Researcher: The target is a phosphopantetheine binding protein from Chitinophagaceae, or possibly one domain of it: MEVKDKIRAFIVKNMSVWDDDIVLADTDNIFEKGFVNSLFAMQLLNFAEQEFNITIDNSEIDIANFSSVSNMEQLVTRKLLLLHAR

The starting design is a 67-residue minibinder: MRRSREERLEELKRLFREEFEEYMGPEQAERFLRGIRSERQLRAAARLFAATGDGRELGERLERILA

A model of the two together, with the target as the first chain:
Amino acid sequence: MEVKDKIRAFIVKNMSVWDDDIVLADTDNIFEKGFVNSLFAMQLLNFAEQEFNITIDNSEIDIANFSSVSNMEQLVTRKLLLLHAR
Amino acid sequence: MRRSREERLEELKRLFREEFEEYMGPEQAERFLRGIRSERQLRAAARLFAATGDGRELGERLERILA
């Protein structure tokens, strides 16, 4: 599974849905749209580190990095590329 | 006297618990802290709370504890 697909699946599984017709777009801000609550950001951090075997540094702990599937994919991909370059 | 990272983590969680109980109540505070396994995760939680509107004050207090 691609990085983006794994991230989307985790978010969808944890969404607080009020309407079955809600579809998560890759650019949706999941916190601003109310799909998840602020506590979920920590679950996303733990998921990303465990699923992709990376370490997210303090400087990268920013709500913007976890606010959408696209933003998380960019962060994870960058971390994986850095791991490869070593 | 030796101070392990586990002992430091438990001390920090004790300090955080009082703040979390005020914010989310004792049951949710305990569940949240039980999932924390490292000081890095406490720092992450504090920073993420500080970035949210409803958690800003809590996050800022937690960051001061960790400083």
């Amino acid at each position: 599974m691609e990085v983006k697909d794994k991230i989307r699946a985790f978010i969808v599984k944890n969404m607080s849905v009020w309407d079955d017709d809600i579809v998560l777009a890759d650019t949706d801000n999941i916190f601003e749209k109310g799909f998840v609550n602020s506590l979920f950001a920590m679950q996303l951090l733990n998921f990303a580190e465990q699923e992709f075997n990376i370490t997210i540094d303090n400087s990268e702990i920013d709500i913007a990095n976890f606010s959408s599937v696209s933003n998380m994919e960019q962060l994870v991909t960058r971390k994986l590329l850095l791991l490869h370059a070593r | 006297m030796r101070r392990s990272r586990e002992e430091r983590l438990e001390e920090l969680k004790r300090l955080f618990r009082e703040e979390f109980e005020e914010y989310m109540g004792p049951e949710q505070a305990e569940r949240f802290l039980r999932g924390i396994r490292s000081e890095r995760q406490l720092r992450a939680a504090a920073r993420l709370f500080a970035a949210t509107g409803d958690g800003r004050e809590l996050g800022e207090r937690l960051e001061r504890i960790l400083a």

What is the site like?

Modeller: It spans target helices and loops, mixing nonpolar residues such as L39, M42 and I61 with polar ones such as S38, N46 and E49. Every structure and binding outcome here is computed, not measured.

Researcher: What would you expect the binder mutation L48R to do to binding?

Modeller: Probably weaken it. It puts a charge in place of leucine on helix 3, but neither this design nor the start docks reliably, so contacts offer no explanation.

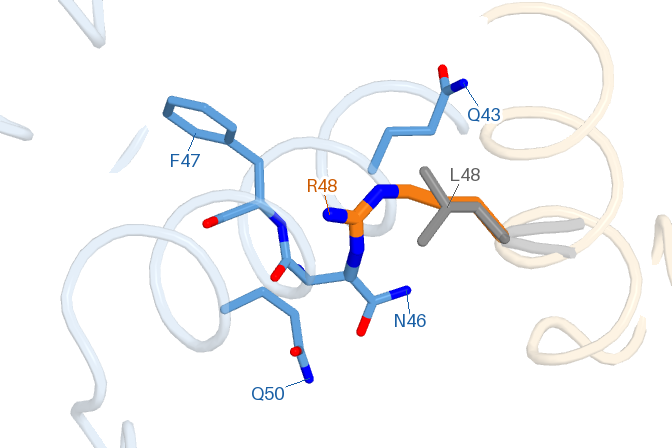
L48R overlaid on the new pose, with the old side chain gray, the new one orange and target Q43, N46, F47 and Q50 blue. In every panel, a dashed line is a polar contact in that particular model; the text follows the consensus of the predictions, so the two can differ.

Researcher: Would Q41N/L48K/F49L destabilise the complex?

Modeller: Likely so. Helix 3 gains a charge and loses an aromatic ring, and the binder's placement stays uncertain.

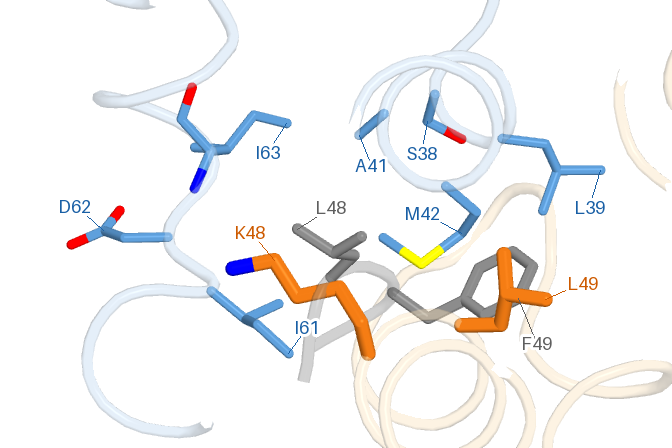
L48K/F49L with target S38, M42 and I61.

Researcher: Weaker or stronger with L48W?

Modeller: Weaker, as predicted. A much bulkier side chain here brings no settled pose either.

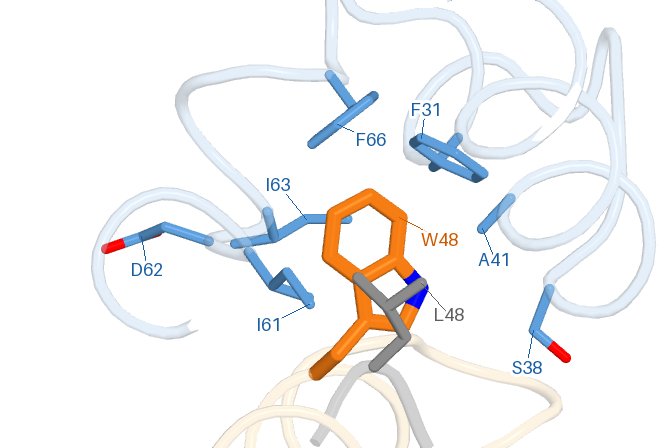
L48W with target F31, I63 and F66.

Researcher: What does F32E/A44I/R47Y/A51L do to affinity?

Modeller: It lowers predicted affinity. Helix 2 gains an acid and helix 3 becomes more hydrophobic, with no dependable interface to interpret.

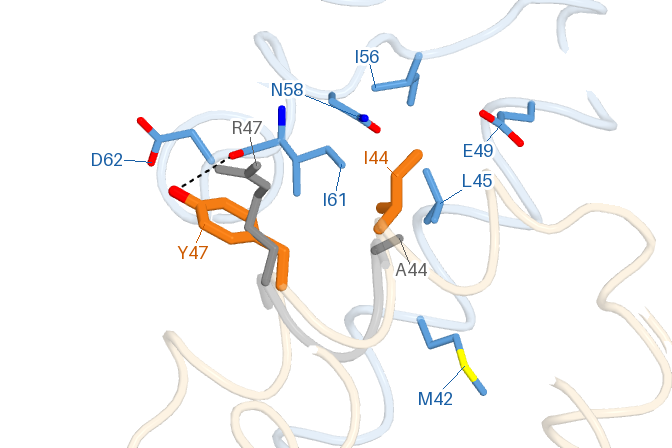
A44I/R47Y with target L45, N58 and I61.

Researcher: What do you expect from M24Y/R40I/Q41N/D54Y?

Modeller: Probably weaker binding. Tyrosines enter helix 1 and a loop, helix 3 loses an arginine, and docking remains unresolved.

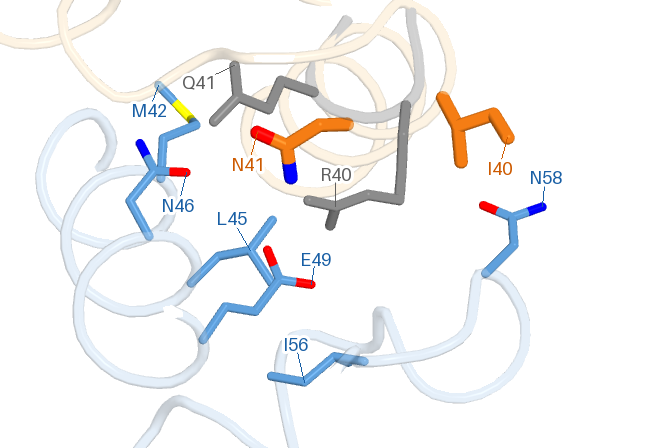
R40I/Q41N with target M42, E49 and I56.

Researcher: Would F32G/R43Q/A45P destabilise the complex?

Modeller: Yes, probably. Glycine and proline tend to disrupt helices, a possible cause, though there is no trustworthy pose to check. The start remains the reference, our best design so far.

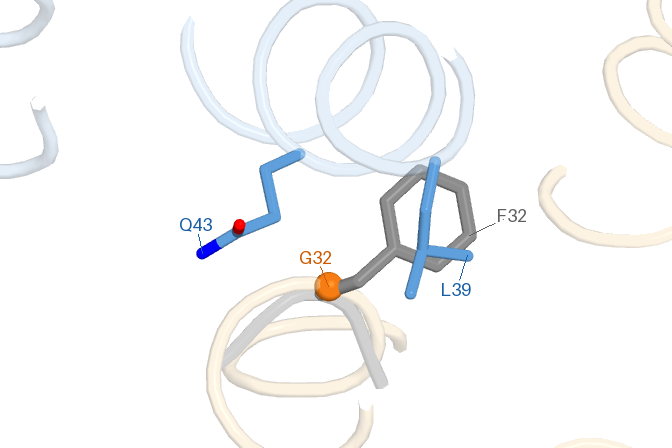
F32G overlaid on the new pose, with target L39 and Q43.

Researcher: Is binding weaker or stronger with R31E/G35L/Q41L?

Modeller: Stronger in the prediction, and this becomes the reference. The binder now has a well-defined pose, with its L35 on helix 2 against target Q43 and its L41 on helix 3 against target M42. Binder E31 makes no lasting contact. The leucines plausibly supply nonpolar surface to bury, but no mutation is tested alone.

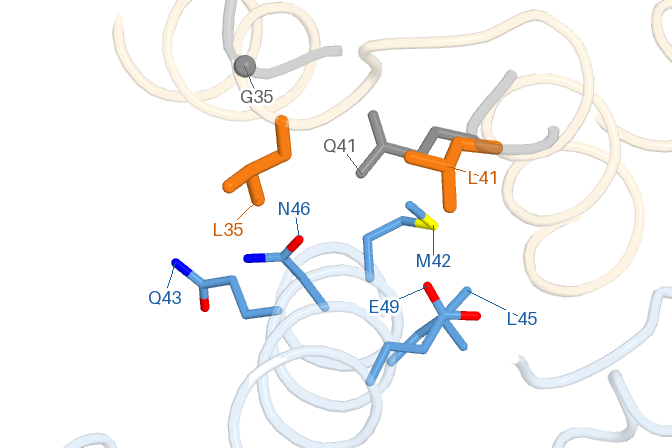
G35L/Q41L with target M42, Q43 and L45.

Researcher: How does F32H/R37Y/R43K/F49M affect affinity?

Modeller: Predicted affinity holds steady, so the reference stays. Binder H32 still touches target L39 and M42 and adds a hydrogen bond to Q43. Binder residue 37 switches its hydrogen bonding from target N46 to E49 and Q50. New packing appears elsewhere, but binder L41 and L48 leave target M42, so gains and losses may cancel.

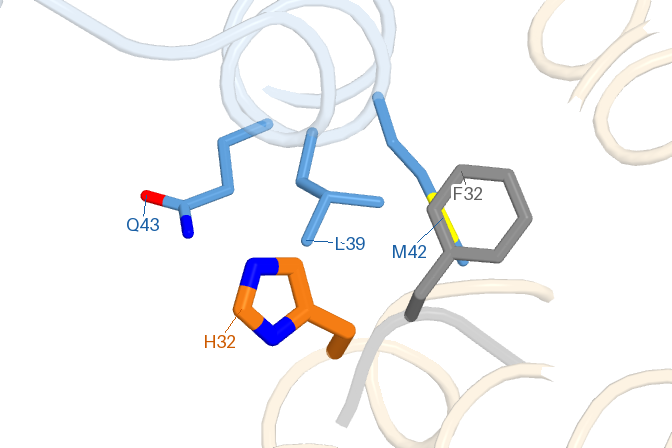
F32H with target L39, M42 and Q43.

Researcher: What would L41Y do to binding, if anything?

Modeller: Probably nothing, and it is not kept. Tyrosine retains the contact with target M42, and its hydroxyl bonds to target E49. Binder M24 reaches target L39, but binder L48 loses target M42, perhaps offsetting the gains.

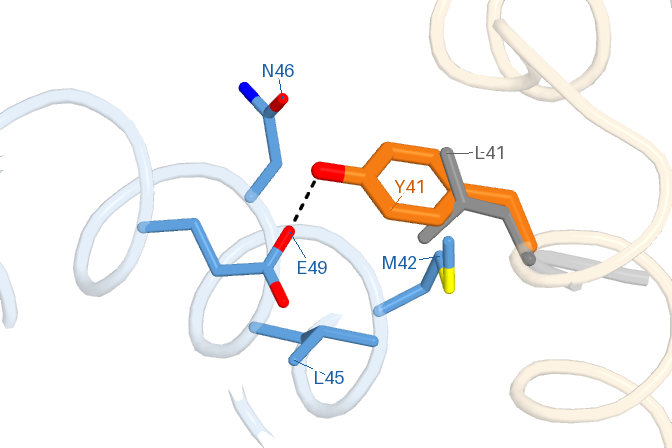
L41Y with target M42 and E49.

Researcher: Would L35M destabilise the complex?

Modeller: No, stability likely stays the same. The longer methionine reaches target N46 as well as Q43, apparently to little effect, so leucine remains.

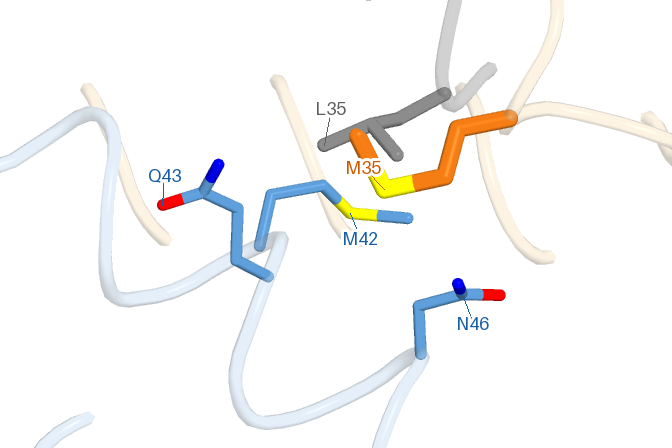
L35M with target M42, Q43 and N46.

Researcher: Weaker or stronger with L35R/R40M/A44E/R47K?

Modeller: Far weaker by prediction, with no reliable pose left. In the reference, binder R40 forms a salt bridge with target E49 and a hydrogen bond to the target's I56 backbone. Methionine's side chain cannot replace either. Charges also arrive where binder L35 meets target Q43 and the small binder A44 meets target I61. Any of these could contribute.

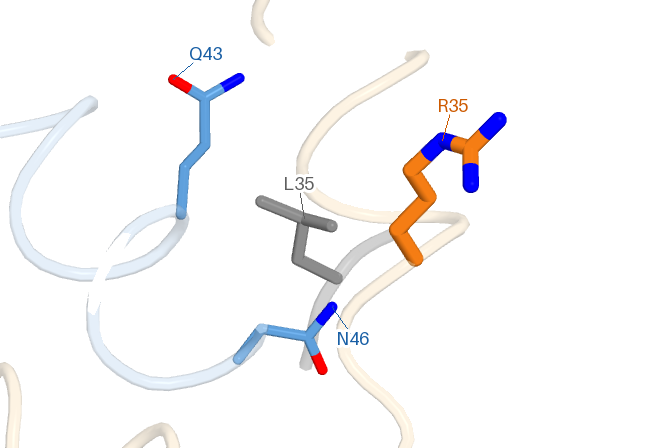
L35R overlaid on the earlier pose, with target Q43 and N46.

Researcher: What does F32M do to affinity?

Modeller: It raises predicted affinity greatly, giving a new reference. This helix 2 methionine touches target L39 and M42, just as phenylalanine does. Binder M24 gains target L39 while binder L41 loses target M42, so the contacts hardly explain so large an effect. A flexible chain may fit here better than a rigid ring.

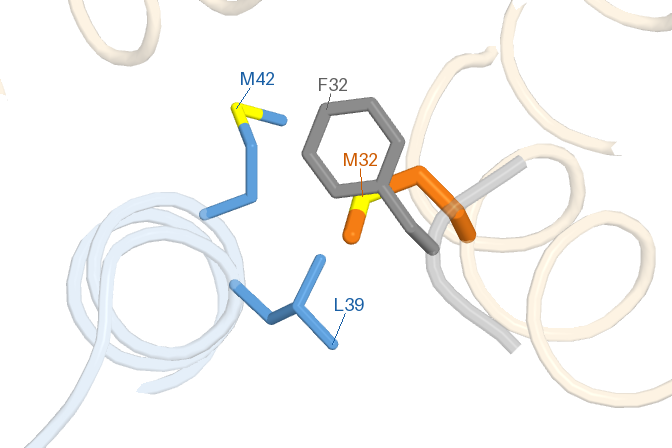
F32M with target L39 and M42.

Researcher: What would you expect of P26R/Q28E/L48F/F49M?

Modeller: Probably stronger binding, and all are carried forward. Binder F48 keeps leucine's contacts with target A41, M42, I63 and F66, adding S38 and L45 while losing I61. A ring may fill this largely hydrophobic patch better. However, binder E28 also settles against target L39, and binder M49 keeps target S38 but gives up L39, so the credit cannot be assigned. Binder R26 has no stable contact.

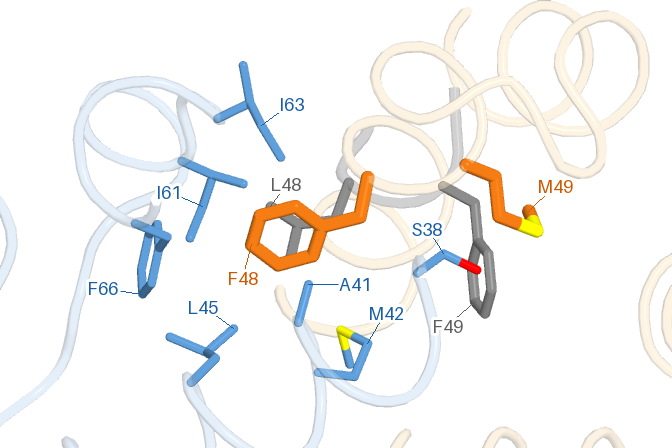
L48F/F49M with target S38, M42, L45 and F66.

Researcher: Would E28S/L41I/F48I/A51L destabilise the complex?

Modeller: Yes, it likely would. Binder I48 falls short of target I63 and F66, binder I41 loses target L45, and binder S28 only grazes target L39. Binder L51 spreads across target I61, D62 and I63, seemingly without making up for the lost packing.

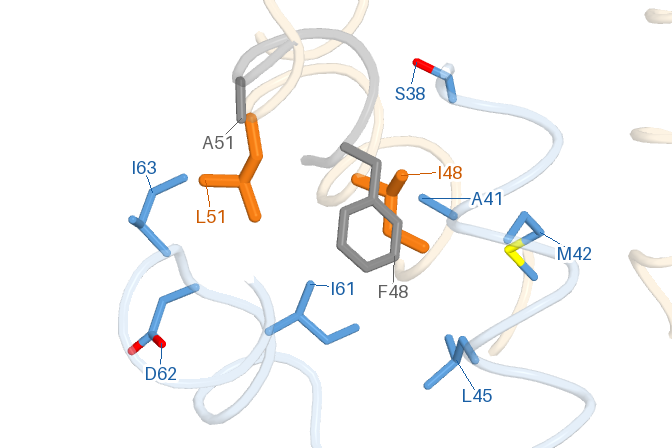
F48I/A51L with target M42, I61 and I63.

Researcher: Does E28N/R37N/R40H/A45F make binding weaker or stronger?

Modeller: Much weaker, as modelled, and the pose becomes uncertain. Shorter and mostly neutral, histidine is unlikely to preserve binder R40's salt bridge with target E49. Phenylalanine may crowd target M42 where binder A45 fits, and binder R37's hydrogen bond to target N46 is also at risk.

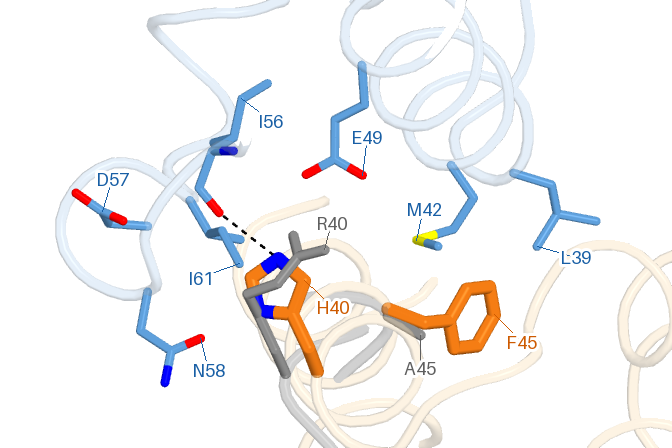
R40H/A45F with target M42, E49 and I56.

Researcher: What happens to affinity with S4R/F16Y/G55A/A67Q?

Modeller: Computed affinity rises, making this the reference. These helix 1 and loop positions have no persistent target contact before or after. An effect on the binder's own fold is possible, but the interface does not explain it.

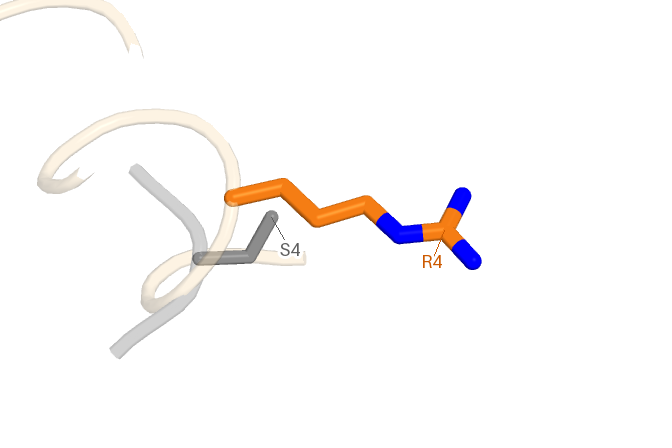
S4R, with no target residue close enough to draw.

Researcher: What should R43D/A45W/F48Y/A51R do to binding?

Modeller: Probably weaken it greatly. Binder Y48 touches only target F31 and S38, leaving the hydrophobic patch, and binder R47 loses its hold on target I61. A hydroxyl may be costly to bury, or the bulky binder W45, still against target M42, may push helix 3 away.

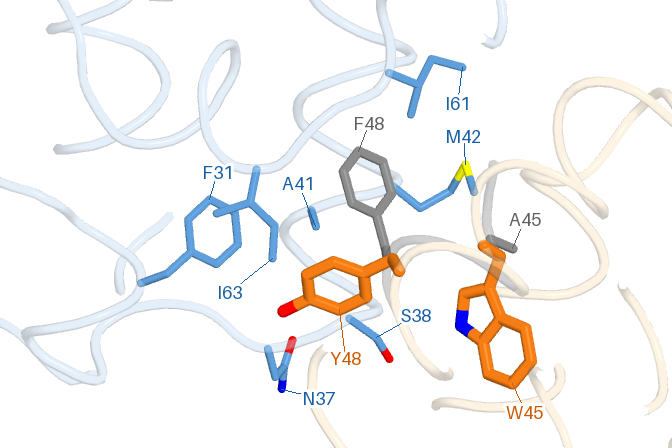
A45W/F48Y with target F31, S38 and M42.

Researcher: Would E28N/R40Y/R47E/F48L destabilise the complex?

Modeller: Yes, likely by a lot. Binder Y40 offers target E49 a hydrogen bond in place of the salt bridge, binder E47 loses arginine's bond to the target's I61 backbone, and binder L48 reaches only target A41 and M42. Both polar anchoring and nonpolar burial seem to suffer.

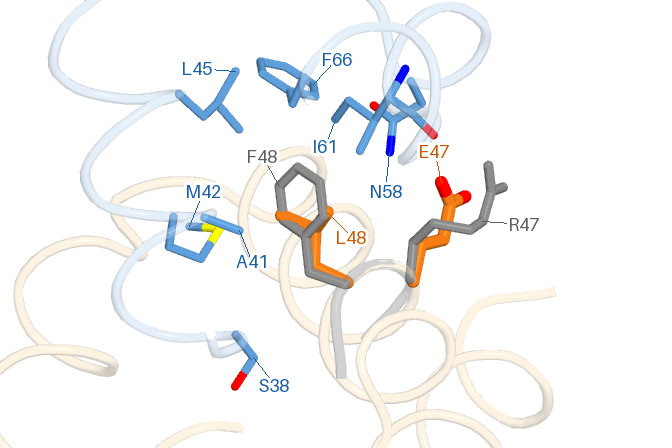
R47E/F48L with target A41, M42 and I61.

Researcher: Weaker or stronger with M32F/L35A/R37L/M49I?

Modeller: Predicted to be far weaker, with no dependable placement. It reverses the favourable F32M, trims binder L35 where it lies against target M42, Q43 and N46, and removes the binder arginine that bonds to target N46. Their separate costs are unknown.

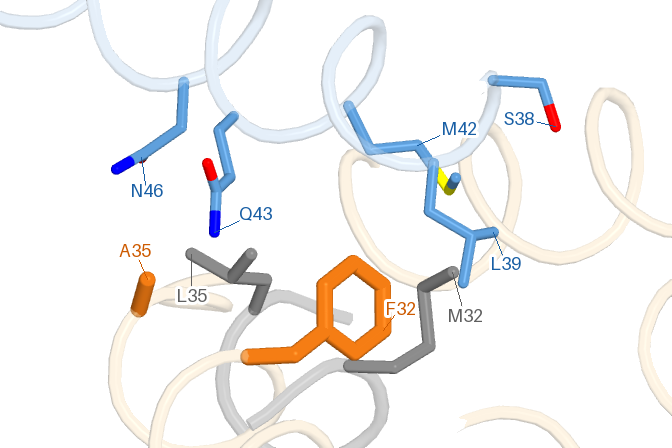
M32F/L35A with target L39, M42, Q43 and N46.

Researcher: Which design is best overall?

Modeller: The one combining R31E/G35L/Q41L, F32M, P26R/Q28E/L48F/F49M and S4R/F16Y/G55A/A67Q. It has a confidently modelled interface and is predicted to bind far better than the start: MRRRREERLEELKRLYREEFEEYMGREEAEEMLRLIRSERLLRAAARFMAATGDARELGERLERILQ

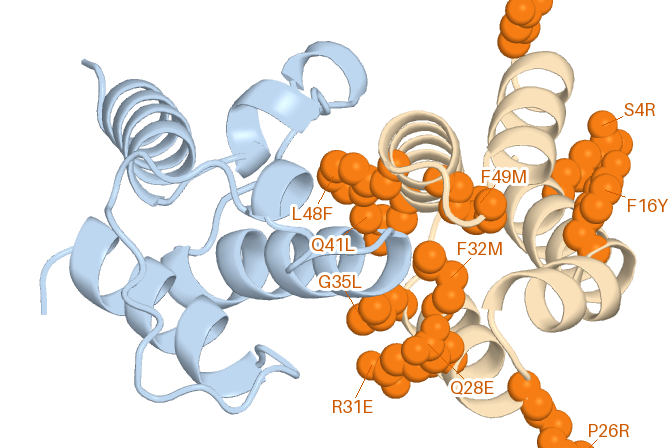
The final complex, with the target pale blue, the binder pale orange and side chains that differ from the start as orange spheres.

Researcher: What does this target want from a binder?

Modeller: The predictions favour nonpolar packing around target M42, bordered by polar anchors. On binder helix 2, that means methionine at 32 against target L39 and M42, the clearest single gain, and leucine or methionine at 35. On helix 3, they favour phenylalanine at 48 for the patch around target A41, L45, I63 and F66, with leucine or tyrosine tolerated at binder 41. Binder arginines at 37, 40 and 47 engage target N46, E49 and the I61 backbone, respectively.

They disfavour replacing binder R40, putting bulk or charge at binder A44 and A45, and exchanging binder F48 for a smaller or more polar residue, though these warnings all come from designs with several mutations at once.